# Reading a nanobody interface on a sulfurtransferase

The surface we are looking at is a stretch of helices and loops, where exposed aromatic side chains lie among polar and positively charged ones. It belongs to a sulfurtransferase from Candidatus Westeberhardia cardiocondylae, and our binder is a nanobody. Every structure here is a prediction, and every statement about binding is inferred from those predictions, with nothing measured.

The target sequence: MKSIKNVSVDSDGYLNNIFDWNKNIAIEIANCEGITLSEEHWKIINFFRSFYFHFNTLPSFRILVNKMLKEFENKKCNSCYLFYLFPGGPMKQAVKISGLPKQERCL

The starting nanobody: EVQLVESGGGLVQTGGSLRLSCTASGSLSDFLILGWYRQVPGTQYELVAGIPLRGGTKYEDSVKGRFTISRDNAKNTLYLQMNSLKPEDTGMYYCAGEDRETLEESWGQGTQVTVSS

The two are predicted to dock like this:
């Protein structure tokens, strides 16, 4: 089993090489953000990574909220719950922890 | 558990070519990303080339223009074509992928590439 020993992040805390990501690195980034990853956090992280690599773009906030309605079954299905999980901003923190690039330019 | 098995390594002269193969026991579509990584003597692991499920490939700067990553989903095989090989390309080459459902990494056992002067 081989793992990357050093994580390189930019000045804003985003992983420099998205191919270097793994779950341990996600935990380290989350700890730097003051977040202990729960099962619900991991569902959101999986969604971000799956979406990004299927569609080559980040999900919008509306897409994320719609996913939460389906996944969490009446449990805190609004933006307040996302800020509970990611107090520094759900789109910002979930992207960082998922090892994905900053919001790309709109085209 | 999907297993990855590398082949195609060996000894070549400077300027030579090798084609590495990585065969998956399951579907390559079970991975969000796939890549070739190498450990050059005295260094940590580095990405050589990566290919996401969709989107563009990524190459380490020193191999750009010489190496090509590709995949054949019908054969469940990931390839690395290595041309214009240099002694600095010597190392153990690993195929690795991130499982799309668990996010866990799968790594092969590695294949040795040695480029002589």
């Amino acid at each position: 089993m081989k793992s990357i020993k050093n994580v390189s992040v930019d000045s804003d805390g985003y992983l420099n090489n998205i191919f270097d990501w793994n779950k341990n690195i996600a935990i380290e980034i989350a700890n730097c953000e003051g977040i202990t990853l729960s099962e619900e956090h991991w569902k959101i992280i999986n969604f971000f990574r799956s979406f990004y690599f299927h569609f080559n773009t980040l999900p919008s906030f509306r897409i994320l909220v719609n996913k939460m309605l389906k996944e969490f079954e009446n449990k805190k299905c609004n933006s307040c719950y996302l800020f509970y999980l990611f107090p520094g901003g759900p789109m910002k923190q979930a992207v960082k922890i998922s090892g994905l690039p900053k919001q790309e330019r709109c085209l | 558990e999907v297993q990855l098995v590398e082949s195609g390594g060996g000894l070549v002269q400077t300027g030579g070519s090798l084609r590495l193969s990585c065969t998956a026991s399951g579907s390559l579509s079970d991975f969000l990303i796939l890549g070739w990584y190498r450990q050059v003597p005295g260094t940590q692991y580095e990405l050589v080339a990566g290919i996401p499920l969709r989107g563009g490939t990524k190459y380490e700067d020193s191999v750009k223009g010489r190496f090509t990553i590709s995949r054949d989903n019908a054969k469940n095989t990931l390839y690395l074509q290595m041309n214009s090989l240099k002694p600095e390309d010597t190392g153990m080459y690993y195929c690795a992928g991130e499982d799309r459902e668990t996010l866990e990494e799968s790594w092969g056992q590695g294949t040795q590439v040695t480029v002589s002067s």

Numbering runs sequentially along each chain rather than following an antibody scheme. Mutations are always in the binder, and each mutant is compared with the current lead, initially the starting nanobody.

## Glu101 to Ala, Leu103 to Val

We begin in CDR3. Glu101 hydrogen-bonds through its backbone to target Asn46, while Leu103 nestles among target Trp21, Lys23, Trp42 and Asn46. With alanine and valine there, predicted binding is reduced. The backbone bond survives, but valine trades target Trp42 for Arg49. Its shorter reach may be the cost, though the alanine could also contribute.

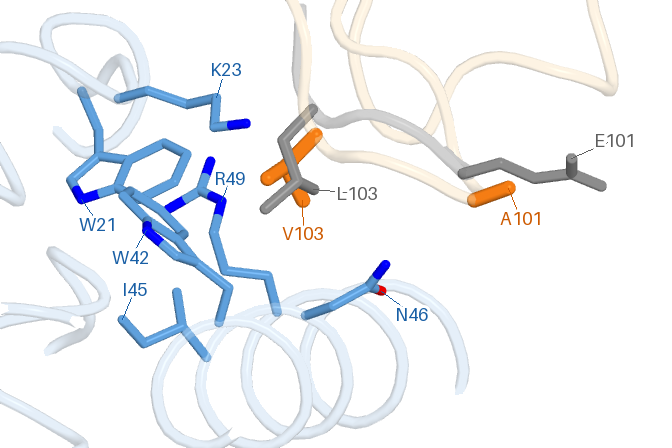
Glu101 to Ala and Leu103 to Val near target Trp21, Lys23, Trp42 and Asn46, with old side chains gray, new ones orange and target residues blue. In every panel, a dashed line is a polar contact in that particular model; the discussion ignores those that don't recur across predictions.

## Glu98 to Tyr, Glu105 to Thr

Glu98 lies against target Trp21 and forms a salt bridge with target Arg49; Glu105 touches target Asn22. This mutant is strongly disfavored by the calculation, which finds no reliable placement for it. Tyrosine adds bulk and cannot supply the salt bridge, making it a plausible culprit.

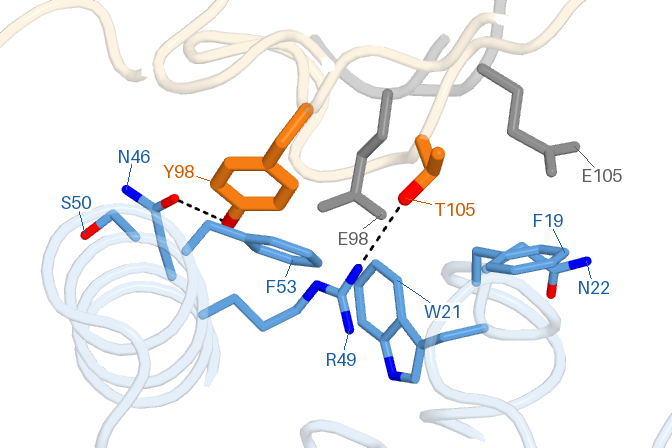
Glu98 to Tyr and Glu105 to Thr, with target Trp21, Asn22 and Arg49.

## Gly50 to Ala, Glu104 to Ile

Gly50, in CDR2, grazes target Phe19, and Glu104 pairs its charge with target Lys23. The modelled interface deteriorates sharply, leaving the binding geometry uncertain. Either crowding beside the ring or the loss of the charge pair could be responsible.

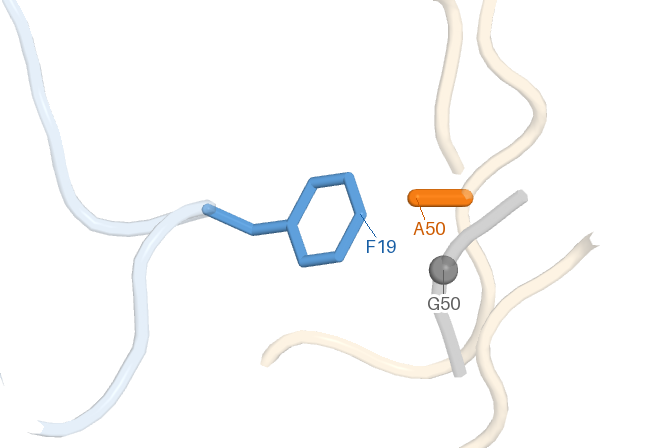
Gly50 to Ala beside target Phe19.

## Leu32 to Met, Ile33 to Thr

Now to CDR1, where Leu32 rests against target Arg49, Ser50 and Phe53, and Ile33 touches target Phe19 and Phe53. Predicted affinity decreases. Both replacements keep the same partners, and binder Lys58 even gains target Asn17, so the contacts offer no explanation.

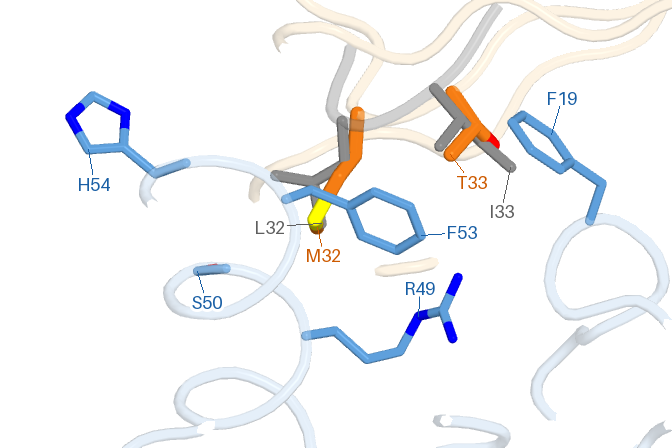
Leu32 to Met and Ile33 to Thr, with target Phe19, Arg49, Ser50 and Phe53.

## Leu32 to Phe, Arg54 to Lys

Leu32, beside target Arg49, Ser50 and Phe53, changes along with Arg54, which leans on target His54 and shares a backbone hydrogen bond with target Phe53. Predicted binding is essentially unchanged, and we keep the current lead. The side-chain partners remain. The backbone bond goes, but binder Tyr45 gains others with target Ile4 and Asn6, perhaps compensating.

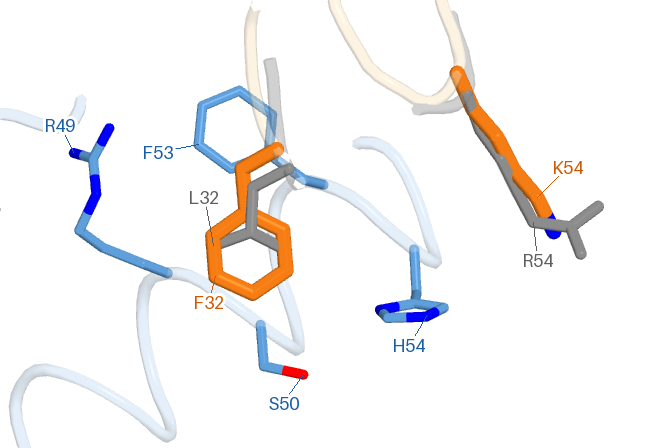
Leu32 to Phe and Arg54 to Lys, with target Arg49, Ser50, Phe53 and His54.

## Arg54 to Thr, Leu103 to Glu

Here Arg54 lies along target His54, and Leu103 sits by target Trp21 and Trp42. Predicted affinity decreases steeply, and no dependable complex emerges. A charge among tryptophans is probably costly, although shortening residue 54 may matter too.

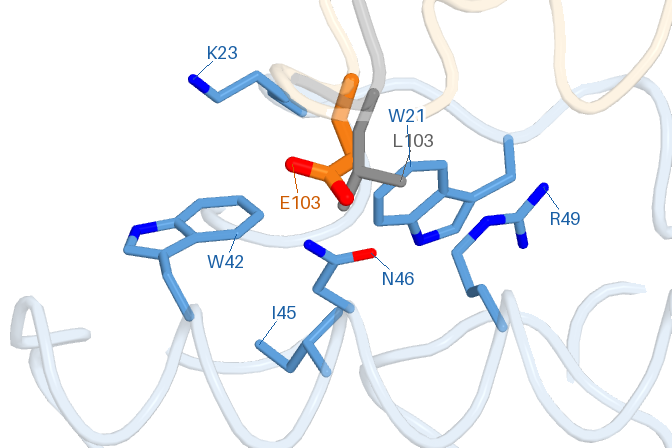
Leu103 to Glu among target Trp21, Lys23, Trp42 and Asn46.

## Ile33 to Thr, Lys58 to Gly

Both original residues touch target Phe19, and Ile33 also reaches target Phe53. The calculation strongly disfavors the pair and cannot settle on a docked arrangement. Lysine's long hydrocarbon stem can cover an aromatic ring, and glycine presumably leaves that ring exposed.

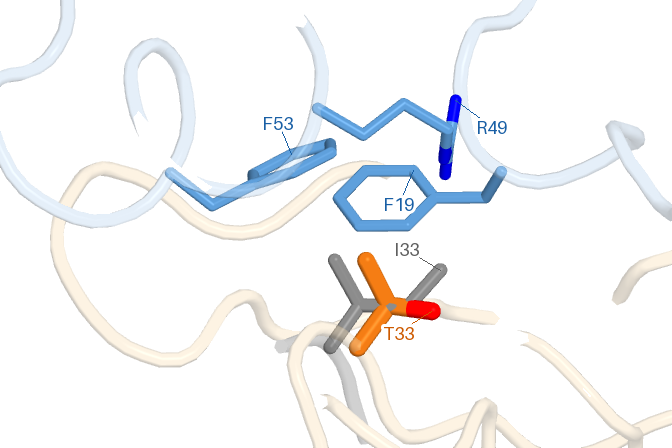
Ile33 to Thr, with target Phe19, Arg49 and Phe53.

## Gly50 to Ser, Lys58 to Asn

We stay at target Phe19, which Gly50 skims and Lys58 presses against. Predicted binding is greatly reduced, with no trustworthy pose to inspect. Short polar groups may be poor neighbors for this ring, but we cannot separate their effects.

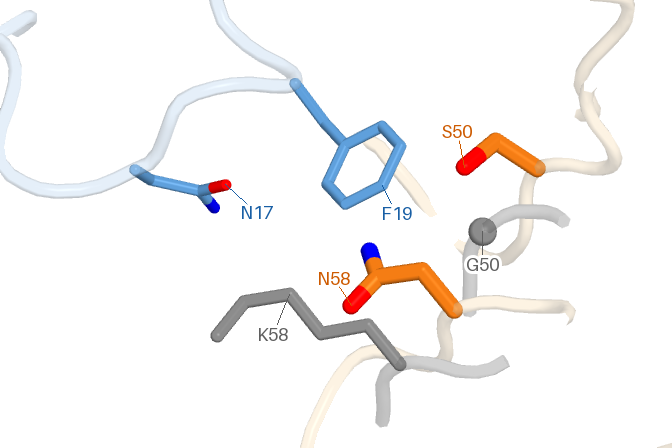
Gly50 to Ser and Lys58 to Asn, with target Asn17 and Phe19.

## Pro52 to Met

Pro52, in CDR2, contacts target Phe53. With methionine in its place, the modelled interface improves, and this becomes the current lead. Met52 reaches both target Phe19 and Phe53. Touching both rings apparently outweighs the loss of binder Arg54's backbone bond to target Phe53.

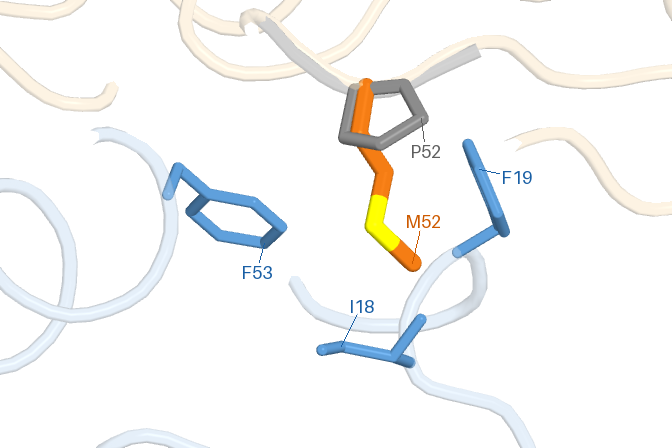
Pro52 to Met, with target Ile18, Phe19 and Phe53.

## Lys58 to Asn, Glu98 to Ile

In the current lead, Lys58 touches target Asn17 and Phe19, while Glu98 meets target Trp21 and Arg49. The mutant is heavily disfavored by the calculation, and its position on the target is unresolved. It shortens the side chain covering the phenylalanine and removes a salt bridge; either might be enough.

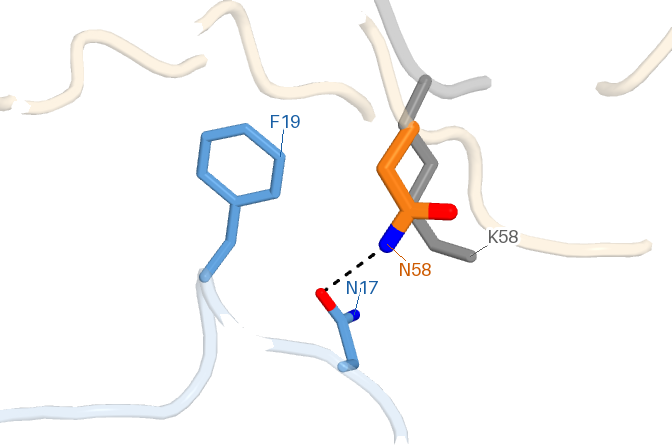
Lys58 to Asn, with target Asn17 and Phe19.

## Gly50 to Met, Arg54 to Leu

Gly50 is just within reach of target Phe19, and Arg54 contacts target His54. Predicted affinity decreases substantially. Leu54 keeps the histidine and Met50 now presses against Phe19, but binder Ile33 and Met52 both lose that ring. Binder Arg100 also loses a hydrogen bond to target His54. The new methionine seems to displace its neighbors, so an added contact need not be a gain.

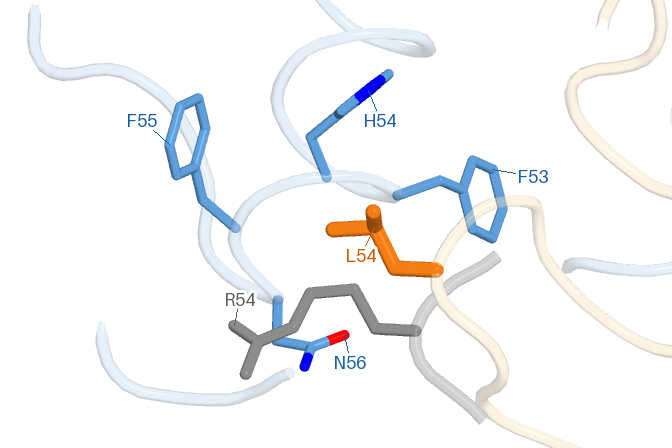
Arg54 to Leu, with target Phe53, His54, Phe55 and Asn56.

## Glu105 to Pro

Glu105 now makes a salt bridge with target Lys5 and a hydrogen bond with target Asn22. On its mutation to proline, the modelled interface deteriorates. Pro105 has no lasting partner, and binder Arg100 releases target His54. That more distant change suggests proline's constrained backbone disturbs CDR3.

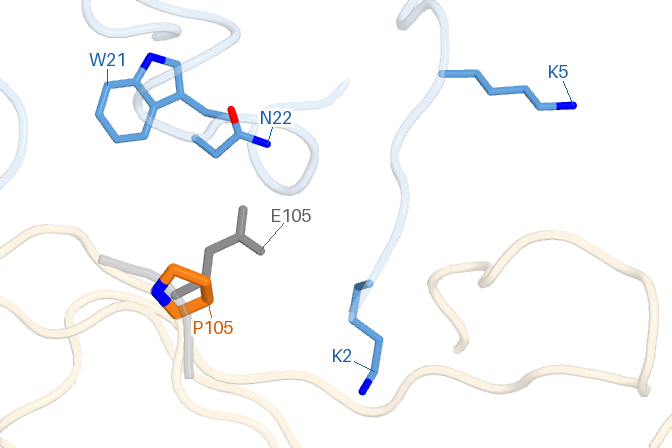
Glu105 to Pro, with target Lys5, Trp21 and Asn22.

## Leu32 to Gly, Arg100 to Gln

Leu32 covers target Arg49, Ser50 and Phe53, and Arg100 hydrogen-bonds to target His54. Predicted binding is reduced. Gly32 only brushes Phe53, and Gln100 only brushes target Asn46 and His54. Binder Met52 shifts from target Phe19 toward target Tyr52. The gap left by leucine is a likely cause, though it is not tested alone.

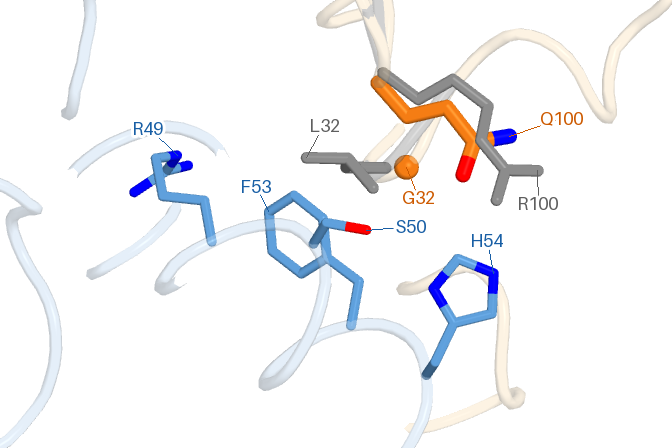
Leu32 to Gly and Arg100 to Gln, with target Arg49, Ser50, Phe53 and His54.

## Lys58 to Gly

This time Lys58, lying against target Asn17 and Phe19, changes by itself. We see a large decrease in predicted affinity. Glycine scarcely reaches Phe19, and a new contact between binder Met52 and target Ile18 does not make up for it. This isolates the lysine's importance, probably as cover for the ring, and may account for the earlier mutants that replaced it.

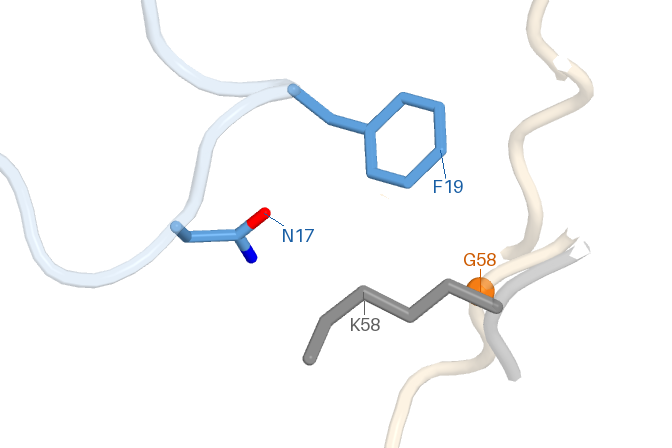
Lys58 to Gly, with target Asn17 and Phe19.

## Ile33 to Thr, Arg100 to Ala

Ile33 touches target Phe19 and Phe53, and Arg100 bonds to target His54. The calculation favors this mutant, so we carry both mutations forward with Met52. Thr33 keeps both rings, Ala100 lightly touches target Asn46, and binder Trp107 gains target Lys5. The arginine's hydrogen bond appears dispensable. Thr33 also featured in disfavored pairs, so its effect may depend on its companions, and neither mutation earns sole credit.

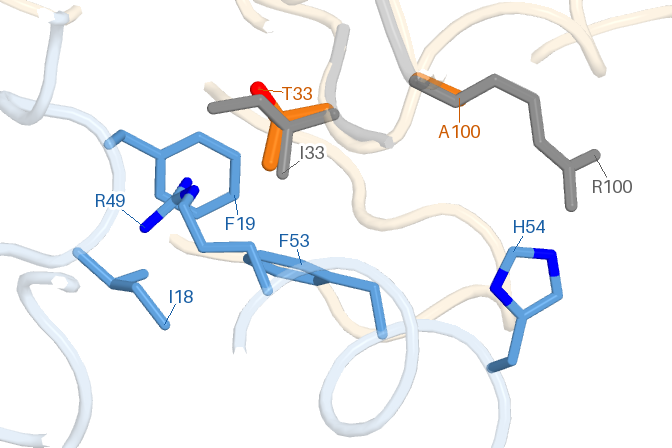
Ile33 to Thr and Arg100 to Ala, with target Phe19, Phe53 and His54.

## Thr33 to Val, Leu53 to His

Thr33 contacts target Phe19 and Phe53, while binder Leu53 lies against target Phe53 and His54. The modelled interface deteriorates markedly. Valine retains both rings, but the new histidine hardly touches either of leucine's partners, and binder Glu105 loses its hydrogen bond to target Asn22. Lost hydrophobic packing at binder position 53 is the more obvious suspect.

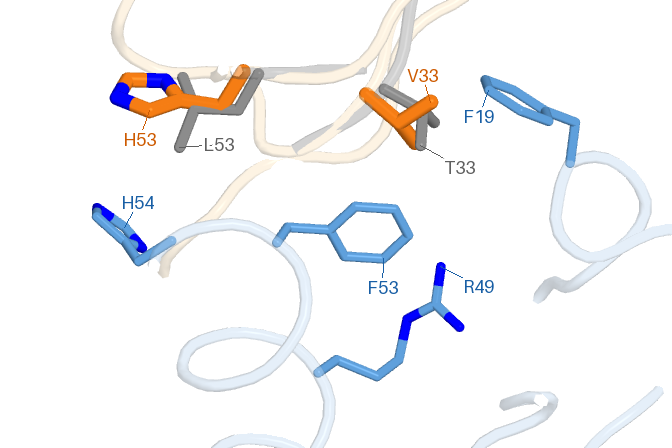
Thr33 to Val and Leu53 to His, with target Phe19, Phe53 and His54.

## Thr33 to Tyr, Glu98 to Asp

Thr33 sits by the target's Phe19 and Phe53, and Glu98 bridges to target Arg49. Predicted binding is severely reduced, and the model gives no convincing complex. Tyrosine may be too large for the space, or aspartate too short for the salt bridge.

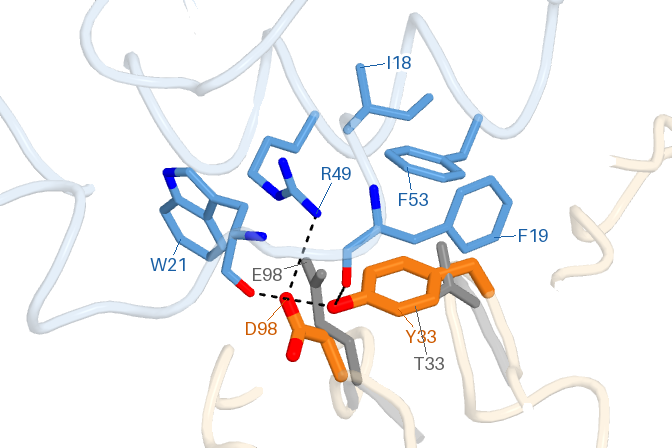
Thr33 to Tyr and Glu98 to Asp, with target Phe19, Trp21, Arg49 and Phe53.

## Glu104 to Asp

Glu104 forms a salt bridge with target Lys23. Shortening it leaves predicted affinity about the same, and the current lead stays. Aspartate keeps the bridge, and binder Gln44 adds a hydrogen bond to target Asn6. The flexible lysine can presumably meet either acid.

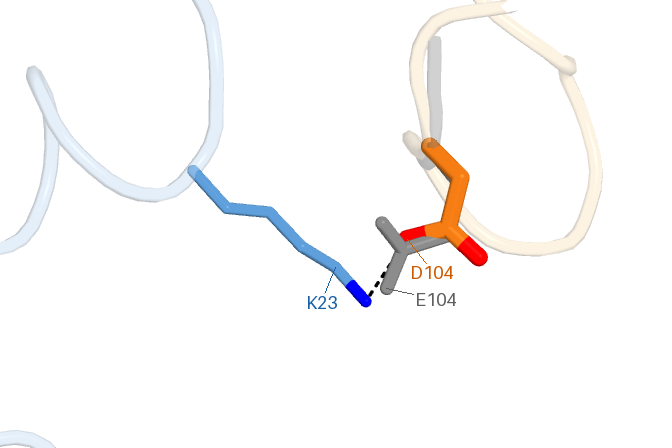
Glu104 to Asp beside target Lys23.

## Met52 to Thr, Glu105 to Gln

Met52 spans target Phe19 and Phe53, and Glu105 engages target Lys5 and Asn22. Predicted binding is improved, and both mutations enter the current lead. Thr52 still meets both rings, while Gln105 gives up the salt bridge and hydrogen bond, merely skimming target Trp21 and Asn22.

The binder's framework contacts rearrange: Tyr37 moves from target Lys5 to Ile4, Trp107 leaves target Lys5 as Gln44 takes it up, and Tyr45 forms a backbone hydrogen bond with target Ser3. This fit against the target's N-terminus may explain the gain, but we cannot assign it to either mutation.

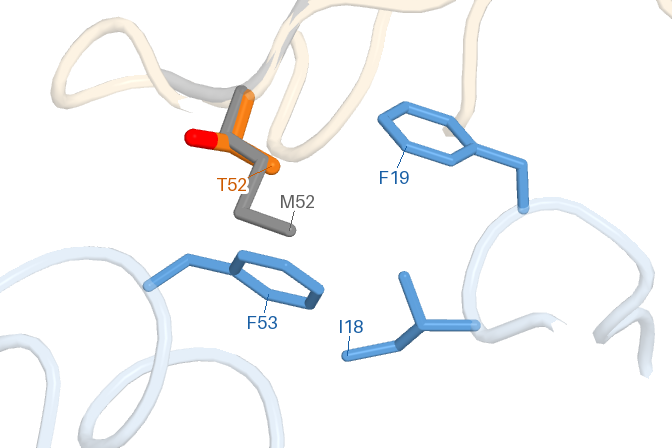
Met52 to Thr, with target Ile18, Phe19 and Phe53.

## What the target asks of a binder

That mutant is our best design overall, with a confidently modelled interface and predicted binding greatly improved over the start. It carries Ile33 to Thr, Pro52 to Thr, Arg100 to Ala and Glu105 to Gln.

The final nanobody: EVQLVESGGGLVQTGGSLRLSCTASGSLSDFLTLGWYRQVPGTQYELVAGITLRGGTKYEDSVKGRFTISRDNAKNTLYLQMNSLKPEDTGMYYCAGEDAETLEQSWGQGTQVTVSS

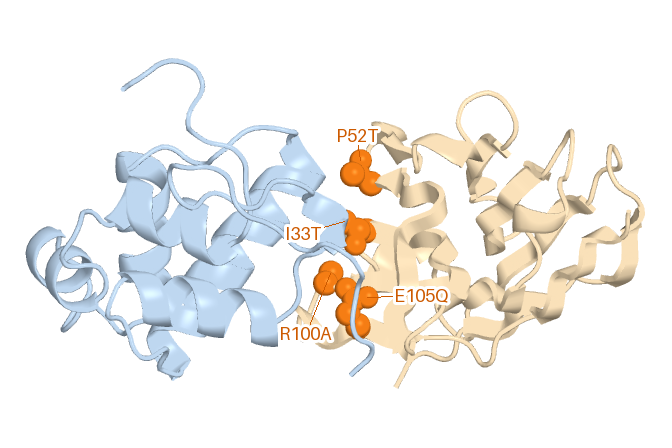
The final complex, with the target pale blue, the binder pale orange and side chains that differ from the start as orange spheres.

The predictions favor close, uncrowded cover of target Phe19 and Phe53. On the binder, that means a long Lys58 and side chains at 33 and 52 that touch both rings, where threonine suffices. They also favor keeping substantial hydrophobic residues at 32 and 53, a long positive side chain at 54 and glycine at 50, although that evidence comes from paired mutations.

In CDR3, the favored designs keep Leu103 by target Trp21, Glu98 opposite target Arg49, and either acid at 104 opposite target Lys23. Charges at 100 and 105 appear unnecessary. The binder's framework completes the modelled interface, with Tyr45 pairing backbone to backbone along the target's N-terminus.

The calculations argue most directly against stripping the side chain from binder position 58 or putting proline at 105. More tentatively, they disfavor bulk at 33 or 50, histidine at 53, a charge at 103, and removing the acids that face the target's Arg49 and Lys23.